# Refining a nanobody against a phosphopantetheine-binding protein

The target is a phosphopantetheine-binding protein from Actinomycetes, and the binder is a nanobody. Residues in each are numbered sequentially along the chain shown.

Target sequence: MLSTADIKERVVEQLMETLEDVGVVVPGIDGSDELNALGLSSMLYARLVLKLEAEFGVEVFSGAEQPPNVRTVDDVVDAFARAIA

Starting nanobody: EVQLVESGGGVVQPGGSLRLSCAASGSTDGMLVMAWYRQAPGKQRELVALIFTDGYIKSADSVKGRFTISRVNAKDTVYLQMNSLRPEDTALYYCYMMKLRFGNLVAYWGQGTLVTVSS

This is the structural model for those sequences.
């Protein structure tokens, strides 16, 4: 059973890996950090989402009538926690 | 809105080839990525290959060297060239697209095209 803390750990790890792929290294990531402030372009954000959907086996942004409004790291965590539950 | 129309599915023998195409119509402004997924009976839908508008490409390990995704910029059309087909490639193949809409990610699915690899 995945807790919200477990989900957050995986989100942060995948986010750091996605940023490292393009040469961006951040010293730490907090849940309140805004994705754009971390340097996550729309392309990298889409890559992150696709990686997380594959890892968790859920579809967060597909088929949705109202897609999640995501601004911060915690918004990503919450969106995936909701889809997994 | 966006509609995705797949074509090119069919029945082929092992070792054969097929080319799938998917045309996106409607409002494609803000498109980031097009992809092919597949779902075999009794299995979860899985990514086959994706191509981002900046040229980044990724394919599943099971299809590397056999399947090639490509994109035609002017038409918002994506292709999947499938070579050296195997019975385990039998699946319903779905076109997928993700775009920005008012700053948010939104994804669209096609209805799928059936590929059957059978002797």
């Amino acid at each position: 059973m995945l807790s919200t803390a477990d989900i957050k750990e995986r989100v942060v790890e995948q986010l750091m890996e996605t940023l490292e792929d393009v040469g961006v290294v951040v010293p730490g990531i907090d849940g309140s950090d805004e994705l754009n402030a971390l340097g996550l372009s729309s392309m990298l954000y889409a890559r992150l989402v696709l990686k997380l959907e594959a890892e968790f086996g859920v579809e967060v942004f597909s088929g949705a009538e109202q897609p999640p409004n995501v601004r911060t790291v915690d918004d990503v965590v919450d969106a995936f926690a909701r889809a997994i539950a | 809105e966006v509609q995705l129309v797949e074509s090119g599915g069919g029945v082929v023998q092992p070792g054969g080839s097929l080319r799938l195409s998917c045309a996106a119509s409607g409002s494609t402004d803000g498109m980031l990525v097009m992809a092919w997924y597949r779902q075999a009976p009794g299995k979860q839908r899985e990514l086959v290959a994706l191509i981002f508008t900046d040229g980044y490409i990724k394919s599943a390990d099971s299809v590397k060297g056999r399947f090639t995704i490509s994109r035609v910029n002017a038409k918002d059309t994506v292709y999947l060239q499938m070579n050296s087909l195997r019975p385990e490639d039998t699946a319903l193949y779905y076109c997928y697209m993700m775009k920005l809409r008012f700053g948010n990610l939104v994804a669209y699915w096609g209805q799928g095209t059936l590929v059957t690899v059978s002797s």

Every structure and every change in binding described here comes from a computational model judging predicted interfaces; nothing was measured.

## L100F

The first edit replaced L100, in the nanobody's CDR3, with phenylalanine, exchanging a branched aliphatic side chain for a flat aromatic one. The variant was expected to be a stronger binder than the starting design, and it became the current lead.

L100 had rested against the target's S42, and F100 did the same. The differences lay elsewhere. The nanobody's Y96 gained both packing and a hydrogen bond at the target's S62, and W109 now hydrogen-bonded to the backbone of S62. In exchange, L32 lost its contact with A46, and A107 lost a backbone-to-backbone hydrogen bond with F61. Since position 100 kept the same neighbor, the predicted gain may owe more to the new contacts at S62 than to any made by the ring itself.

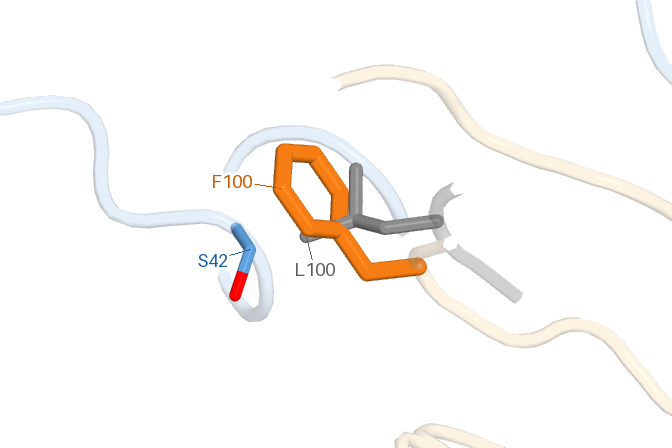
Close-up of L100F, with the old side chain in gray, the new one in orange and the target's S42 in blue. Dashes in these pictures mark polar contacts in a single prediction; the text follows the consensus of the predictions, so the two can differ.

## L50I

The next edit turned the nanobody's own L50, in CDR2, into isoleucine, a side chain of the same size and greasiness but a different shape. This variant was expected to be a weaker binder, so the L100F design remained the current lead.

By coincidence, the closest target residue is also an L50. The nanobody's residue 50 touched it only lightly before the edit and no more firmly afterward. Its neighbors changed more: V33 and F52 both lost their packing against the target's L50, while M98 gained some. The altered branching may have disturbed how these hydrophobic side chains fit together around that leucine.

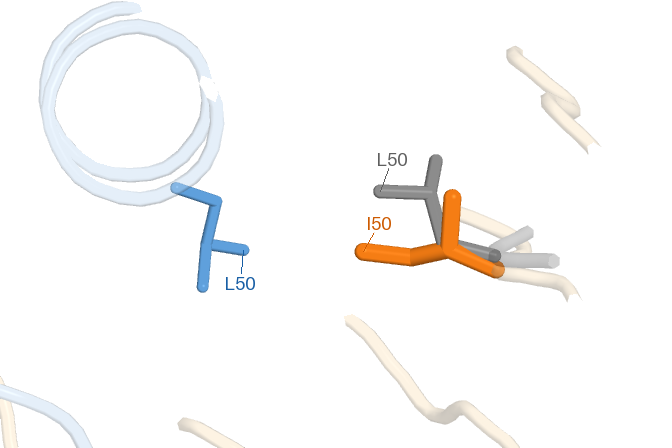
Close-up of L50I in the nanobody, with the target's L50 drawn.

## A107D

Here A107, near the end of CDR3, became aspartate, so a small neutral side chain gave way to a larger, negatively charged one. The variant was expected to be a weaker binder and was not carried forward.

Both A107 and D107 packed against the target's S62. With aspartate in place, however, Y96 lost its hydrogen bond to that same serine, and a new contact between M98 and the target's L50 did not make up for it. A likely reason is that the charge gained no partner on the target to repay the cost of burying it.

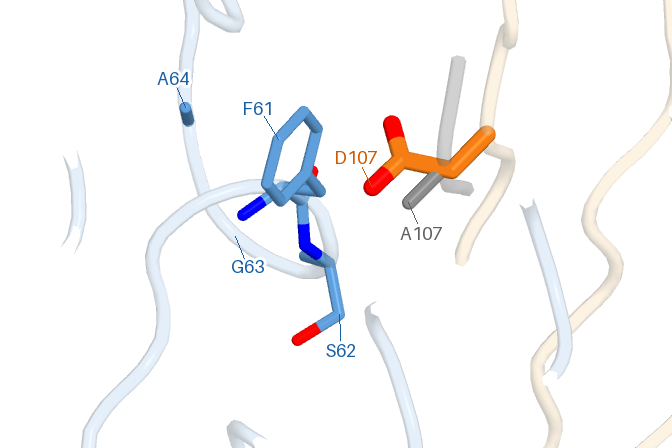
Close-up of A107D, with the target's F61, S62, G63 and A64 drawn.

## F52Y

This edit gave F52, in CDR2, a hydroxyl group by changing it to tyrosine. The variant was expected to be a weaker binder, and the current lead stood.

In the lead, F52 packed against four target residues: M43, A46, R47 and L50. Y52 kept M43 and R47 but lost A46 and L50, the two small or greasy neighbors on that helix. L32 picked up a contact with A46, which was evidently not enough. The added polar group probably sits poorly against so hydrophobic a patch.

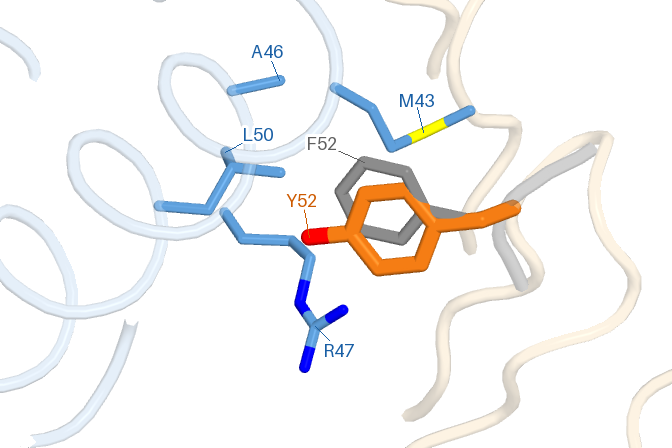
Close-up of F52Y, with the target's M43, A46, R47 and L50 drawn.

## F52L

The same position was then changed to leucine, which stays hydrophobic but gives up the aromatic ring. The variant was expected to be a much weaker binder, and the lead was unchanged.

F52's four contacts, with M43, A46, R47 and L50, could not be compared with new ones, because the model did not settle on a trustworthy placement for the variant. Leucine is smaller than phenylalanine and has no ring, so greasiness alone may not be enough here.

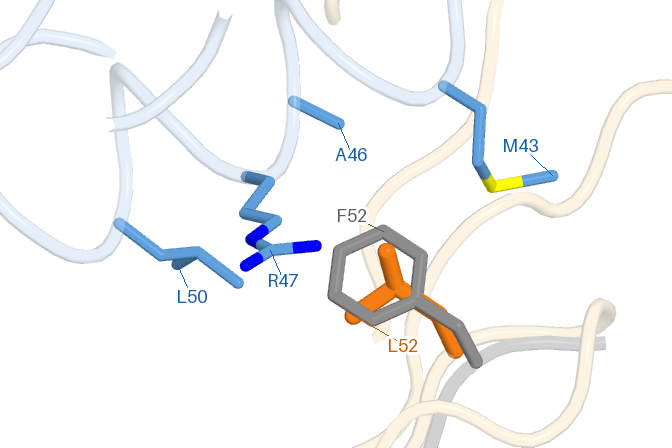
Close-up of F52L, with the target's M43, A46, R47 and L50 drawn.

## V33F and F52Y

Two edits came together: V33, in CDR1, became phenylalanine, and F52, in CDR2, became tyrosine. The double variant was expected to be a much weaker binder and was set aside.

V33 had packed against the target's L50, which F52 also touched. No reliable arrangement was predicted for the pair, so their new contacts are unknown. F52Y alone, tried on this same lead, had produced a smaller predicted loss. The larger drop therefore points to a further cost from V33F, at least alongside Y52, perhaps because the bulkier ring had too little room.

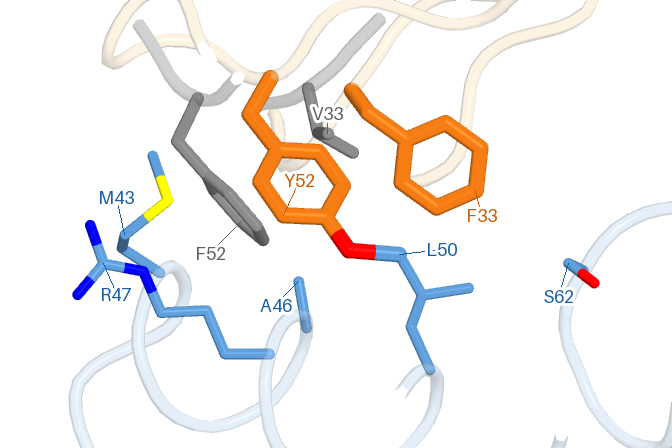
Close-up of V33F and F52Y, with the target's M43, A46, R47, L50 and S62 drawn.

## L105P

In this variant L105, in CDR3, became proline, whose side chain is smaller and closes back onto the backbone. It was expected to be a much weaker binder, and the lead held.

L105 had packed against the target's Y45, A46 and V49. P105 kept Y45 and reached F61, but lost A46 and V49, while M98 gained a contact with the target's L50. The count of neighbors thus changed little, yet the predicted loss was large. Proline's rigidity may have cost the loop a favorable shape, something a list of contacts would not reveal.

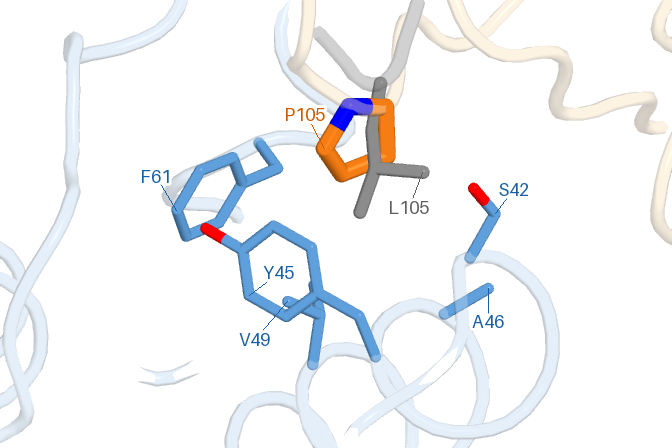
Close-up of L105P, with the target's S42, Y45, A46, V49 and F61 drawn.

## F52L and N104R

F52L returned, this time with N104 in CDR3 changed to arginine, a long and positively charged side chain. The pair was expected to be a much weaker binder, and the lead was kept.

L52 held on to M43 alone, losing A46, R47 and L50. N104 had only brushed the target's P68 and N69, whereas R104 packed against P67 and hydrogen-bonded to its backbone. L32, Y37 and W109 also gained contacts, with A46, A54 and E59 respectively, but the contacts that Y96 and W109 made with S62 disappeared. F52L alone had already brought a large predicted loss, and the arginine's new hydrogen bond evidently did not rescue it.

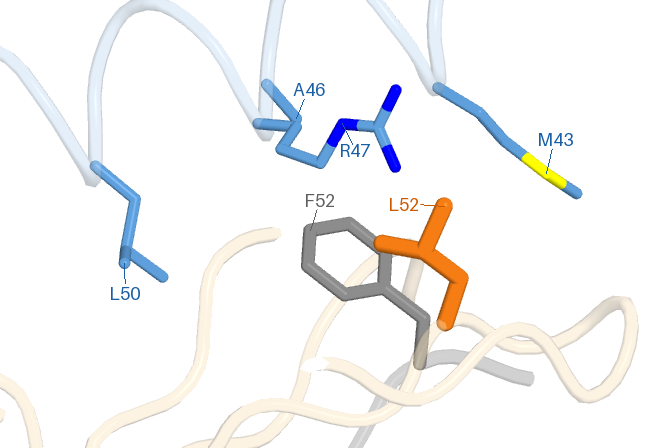
Close-up of F52L, with the target's M43, A46, R47 and L50 drawn.

## F52N and F100W

Next, F52 became asparagine, small and polar, while F100 became tryptophan, a larger aromatic. The variant was expected to be a much weaker binder, so the lead did not change.

F52 had its four helix neighbors to lose, and F100 its contact with S42. The predicted placement was too uncertain to show what replaced them. A polar asparagine is a poor substitute for a hydrophobic ring, which may account for much of the loss, but the effect of F100W cannot be separated from it.

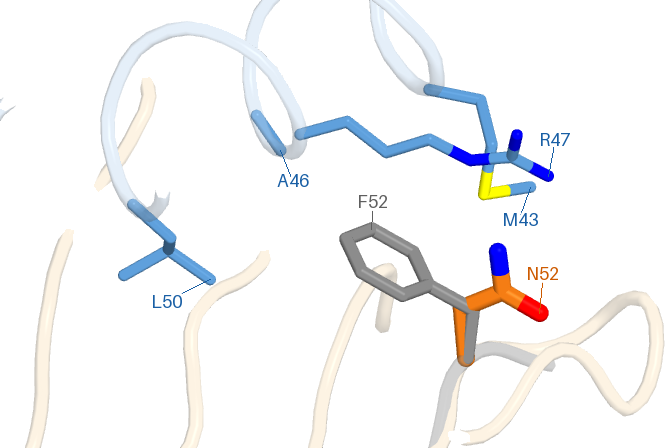
Close-up of F52N, laid onto the earlier design's pose, with the target's M43, A46, R47 and L50 drawn.

## F52L and Y56E

F52L appeared once more, now joined by Y56E, which put a negative charge in place of an aromatic ring in CDR2. The pair was expected to be a much weaker binder and went no further.

Y56 had packed against the target's R47, so an acid there might have looked like a natural partner for the arginine. No dependable pose emerged to show whether the two met. Because F52L alone had fared comparably, this result says little about Y56E.

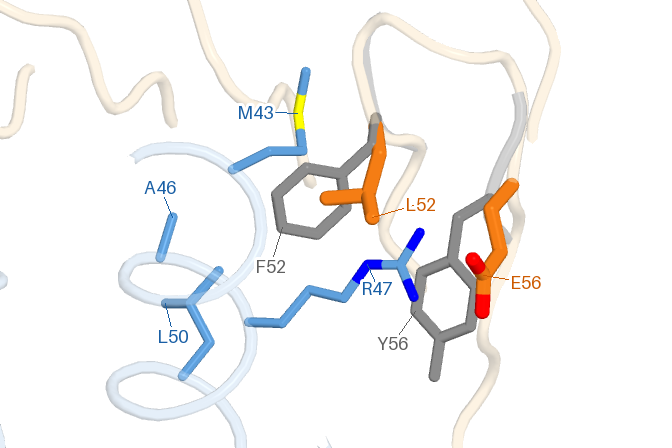
Close-up of F52L and Y56E, laid onto the earlier design's pose, with the target's M43, A46, R47 and L50 drawn.

## L105I

Position 105 was revisited with isoleucine, as hydrophobic as leucine and equal in size. The variant was expected to bind about as well as the current lead, which therefore stayed in place.

I105 kept Y45 and V49, exchanging A46 for F61. Around it, L32 gained A46, and both L50 and M98 of the nanobody gained contact with the target's L50. These additions brought no clear predicted benefit. The site seems to accept either branched aliphatic side chain, probably because both offer a similar greasy surface.

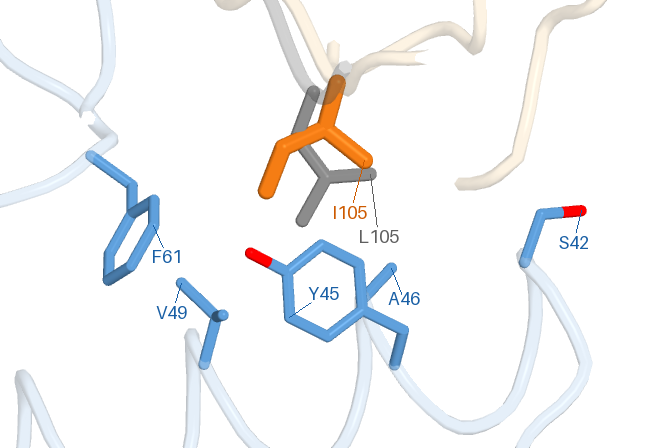
Close-up of L105I, with the target's S42, Y45, A46, V49 and F61 drawn.

## L32R

This edit changed L32, in CDR1, to arginine, replacing a compact hydrophobic side chain with a long, positively charged one. The variant was expected to be a much weaker binder, and the lead remained.

L32 had packed against the target's S42 and M43. What R32 would touch is unclear, since the model could not place the variant with confidence. The likeliest reason for the loss is that a charge is a poor match for a spot where leucine had lain against methionine.

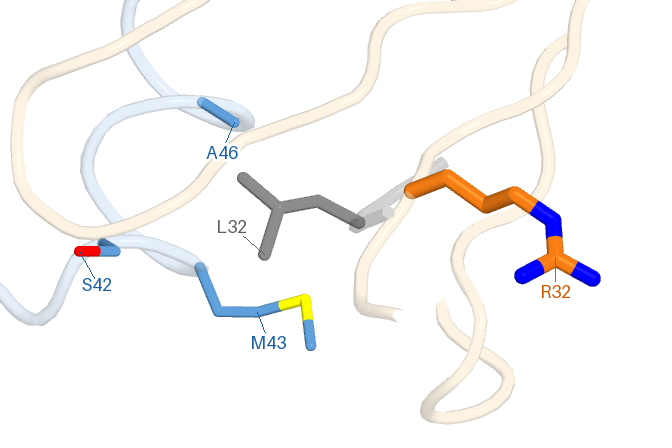
Close-up of L32R, with the target's S42, M43 and A46 drawn.

## D29F and F102G

Two edits were made at once: D29, in CDR1, became phenylalanine, and F102, in CDR3, became glycine. The variant was expected to be a stronger binder, and it replaced the L100F design as the current lead.

Neither position had a lasting contact with the target, before or after. The gains appeared elsewhere: the nanobody's L50 and M98 both packed against the target's L50, and W109 packed against E59. Any benefit from the edits was therefore probably indirect, and the contacts do not show how it arose. Nor can the credit be divided between them, as neither was tried alone.

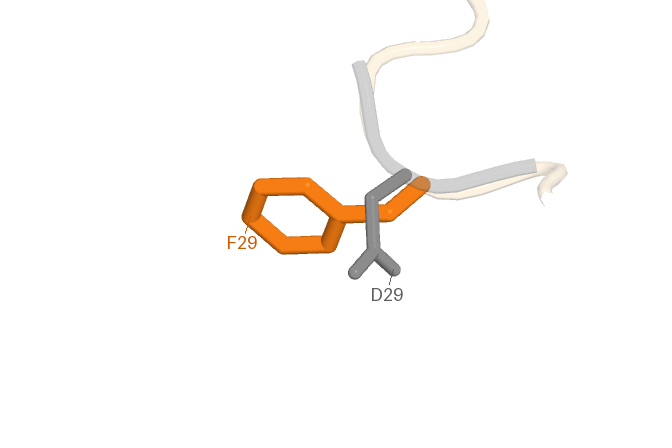
Close-up of D29F, where no target residue is close enough to be drawn.

## K58D

Built on the new lead, this variant reversed a charge in CDR2 by changing K58 to aspartate. It was expected to bind about as well as the lead, which was retained.

Residue 58 only grazed the target's K51, whether as lysine or as aspartate. Opposite charges attract, yet no salt bridge was predicted. Nearby, Y56 gained a hydrogen bond to K51 and M98 gained packing on V49, while F52 lost its contact with L50. These changes may simply have offset one another.

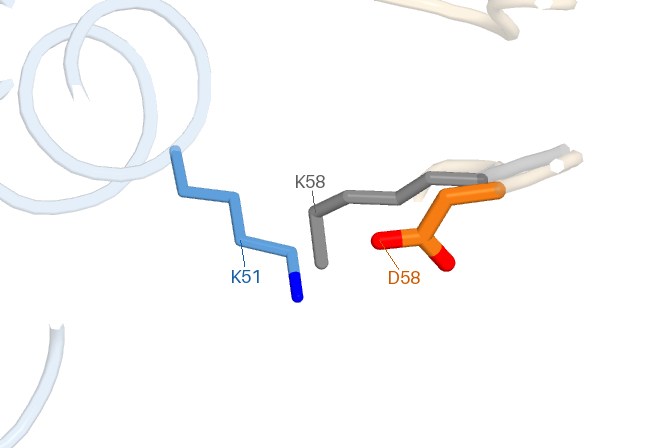
Close-up of K58D, with the target's K51 drawn.

## F52Y and D54N

F52Y was tried again, now with D54, also in CDR2, changed to asparagine, which is similar in size but uncharged. The pair was expected to be a much weaker binder and was dropped.

In the lead, D54 packed against the target's M43 and formed a salt bridge with R47, while F52 covered M43, A46, R47 and L50. The variant's own contacts could not be read with any assurance. Neutral asparagine cannot form that salt bridge, which may explain why this loss was larger than the one predicted for F52Y alone, though that earlier test was made on a different lead.

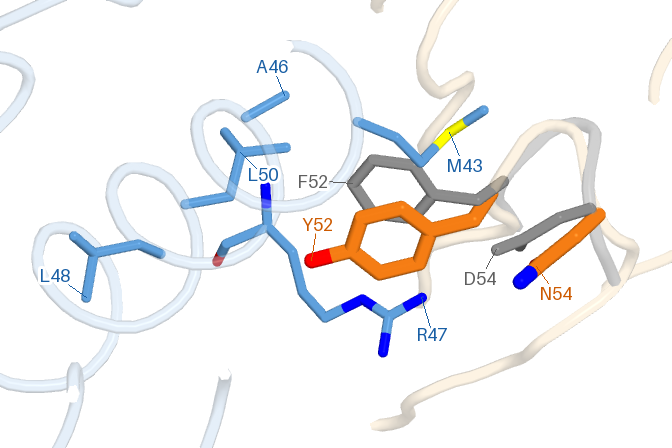
Close-up of F52Y and D54N, laid onto the earlier design's pose, with the target's M43, A46, R47, L48 and L50 drawn.

## D54N and M98L

The last variant paired D54N with M98L, a swap of one hydrophobic side chain for another in CDR3. It was expected to be a much weaker binder, leaving the lead as it was.

D54 again stood to lose its salt bridge with R47, and M98 its packing against A46 and L50. The predicted pose was too doubtful to show what took their place. Loss of the negative charge is a plausible cause, since M98L keeps the site greasy, but neither edit was tested alone.

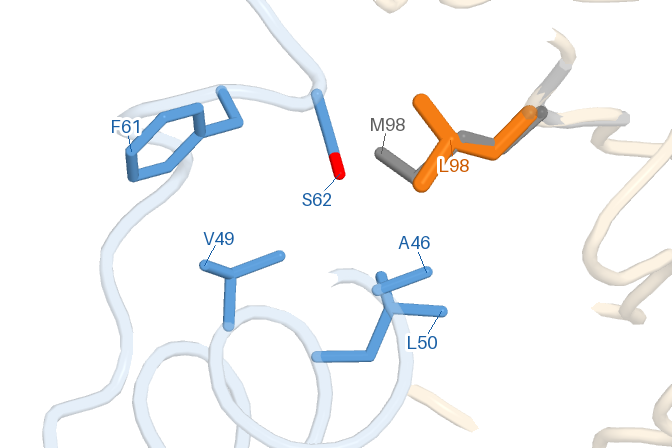
Close-up of M98L, laid onto the earlier design's pose, with the target's A46, V49, L50, F61 and S62 drawn.

## The best design

The best design overall carried L100F, D29F and F102G, and was expected to be a stronger binder than the starting nanobody.

Final nanobody: EVQLVESGGGVVQPGGSLRLSCAASGSTFGMLVMAWYRQAPGKQRELVALIFTDGYIKSADSVKGRFTISRVNAKDTVYLQMNSLRPEDTALYYCYMMKFRGGNLVAYWGQGTLVTVSS

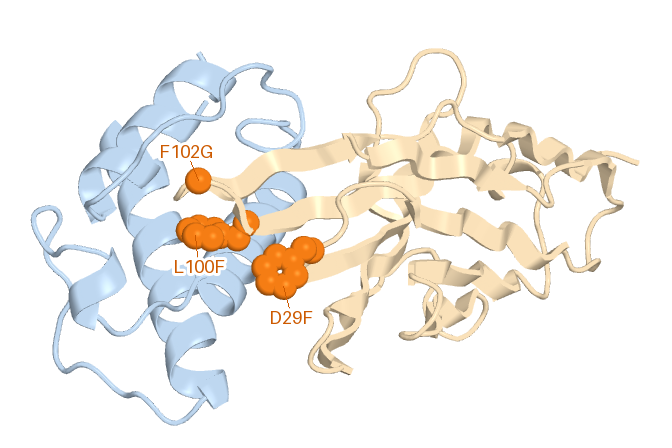
The whole final complex, with the target in pale blue, the binder in pale orange and the side chains that differ from the start as orange spheres.

## What this target wants from a binder

The predictions favor a hydrophobic core set against the target's helix, around M43, A46 and L50. Position 52 is its clearest requirement. Phenylalanine was preferred there: tyrosine cost something, leucine cost much more, and asparagine did badly in a pair. Leucine suits position 32, where arginine was strongly disfavored, and valine suits 33, where phenylalanine appeared too large alongside Y52. The nanobody's residue 50 did better as leucine than as isoleucine, while 105 accepted either but not proline.

Charge seems to help where it meets a partner. D54 pairs with the target's R47, and both variants that removed its charge were predicted to be much weaker, though each carried a second edit. R45 pairs with E59, but was never tested.

Around S62, the predictions favor a small, neutral residue at 107, with Y96 and W109 supplying hydrogen bonds and packing. At position 100, phenylalanine was favored over leucine, while tryptophan remains unresolved. Position 58 tolerated a reversed charge. The gain from D29F and F102G suggests that residues away from the contact surface can matter too, though which of the two helped is unknown. Above all, the predictions advise against putting polar or unpaired charged groups into the greasy core, or trimming the ring at position 52.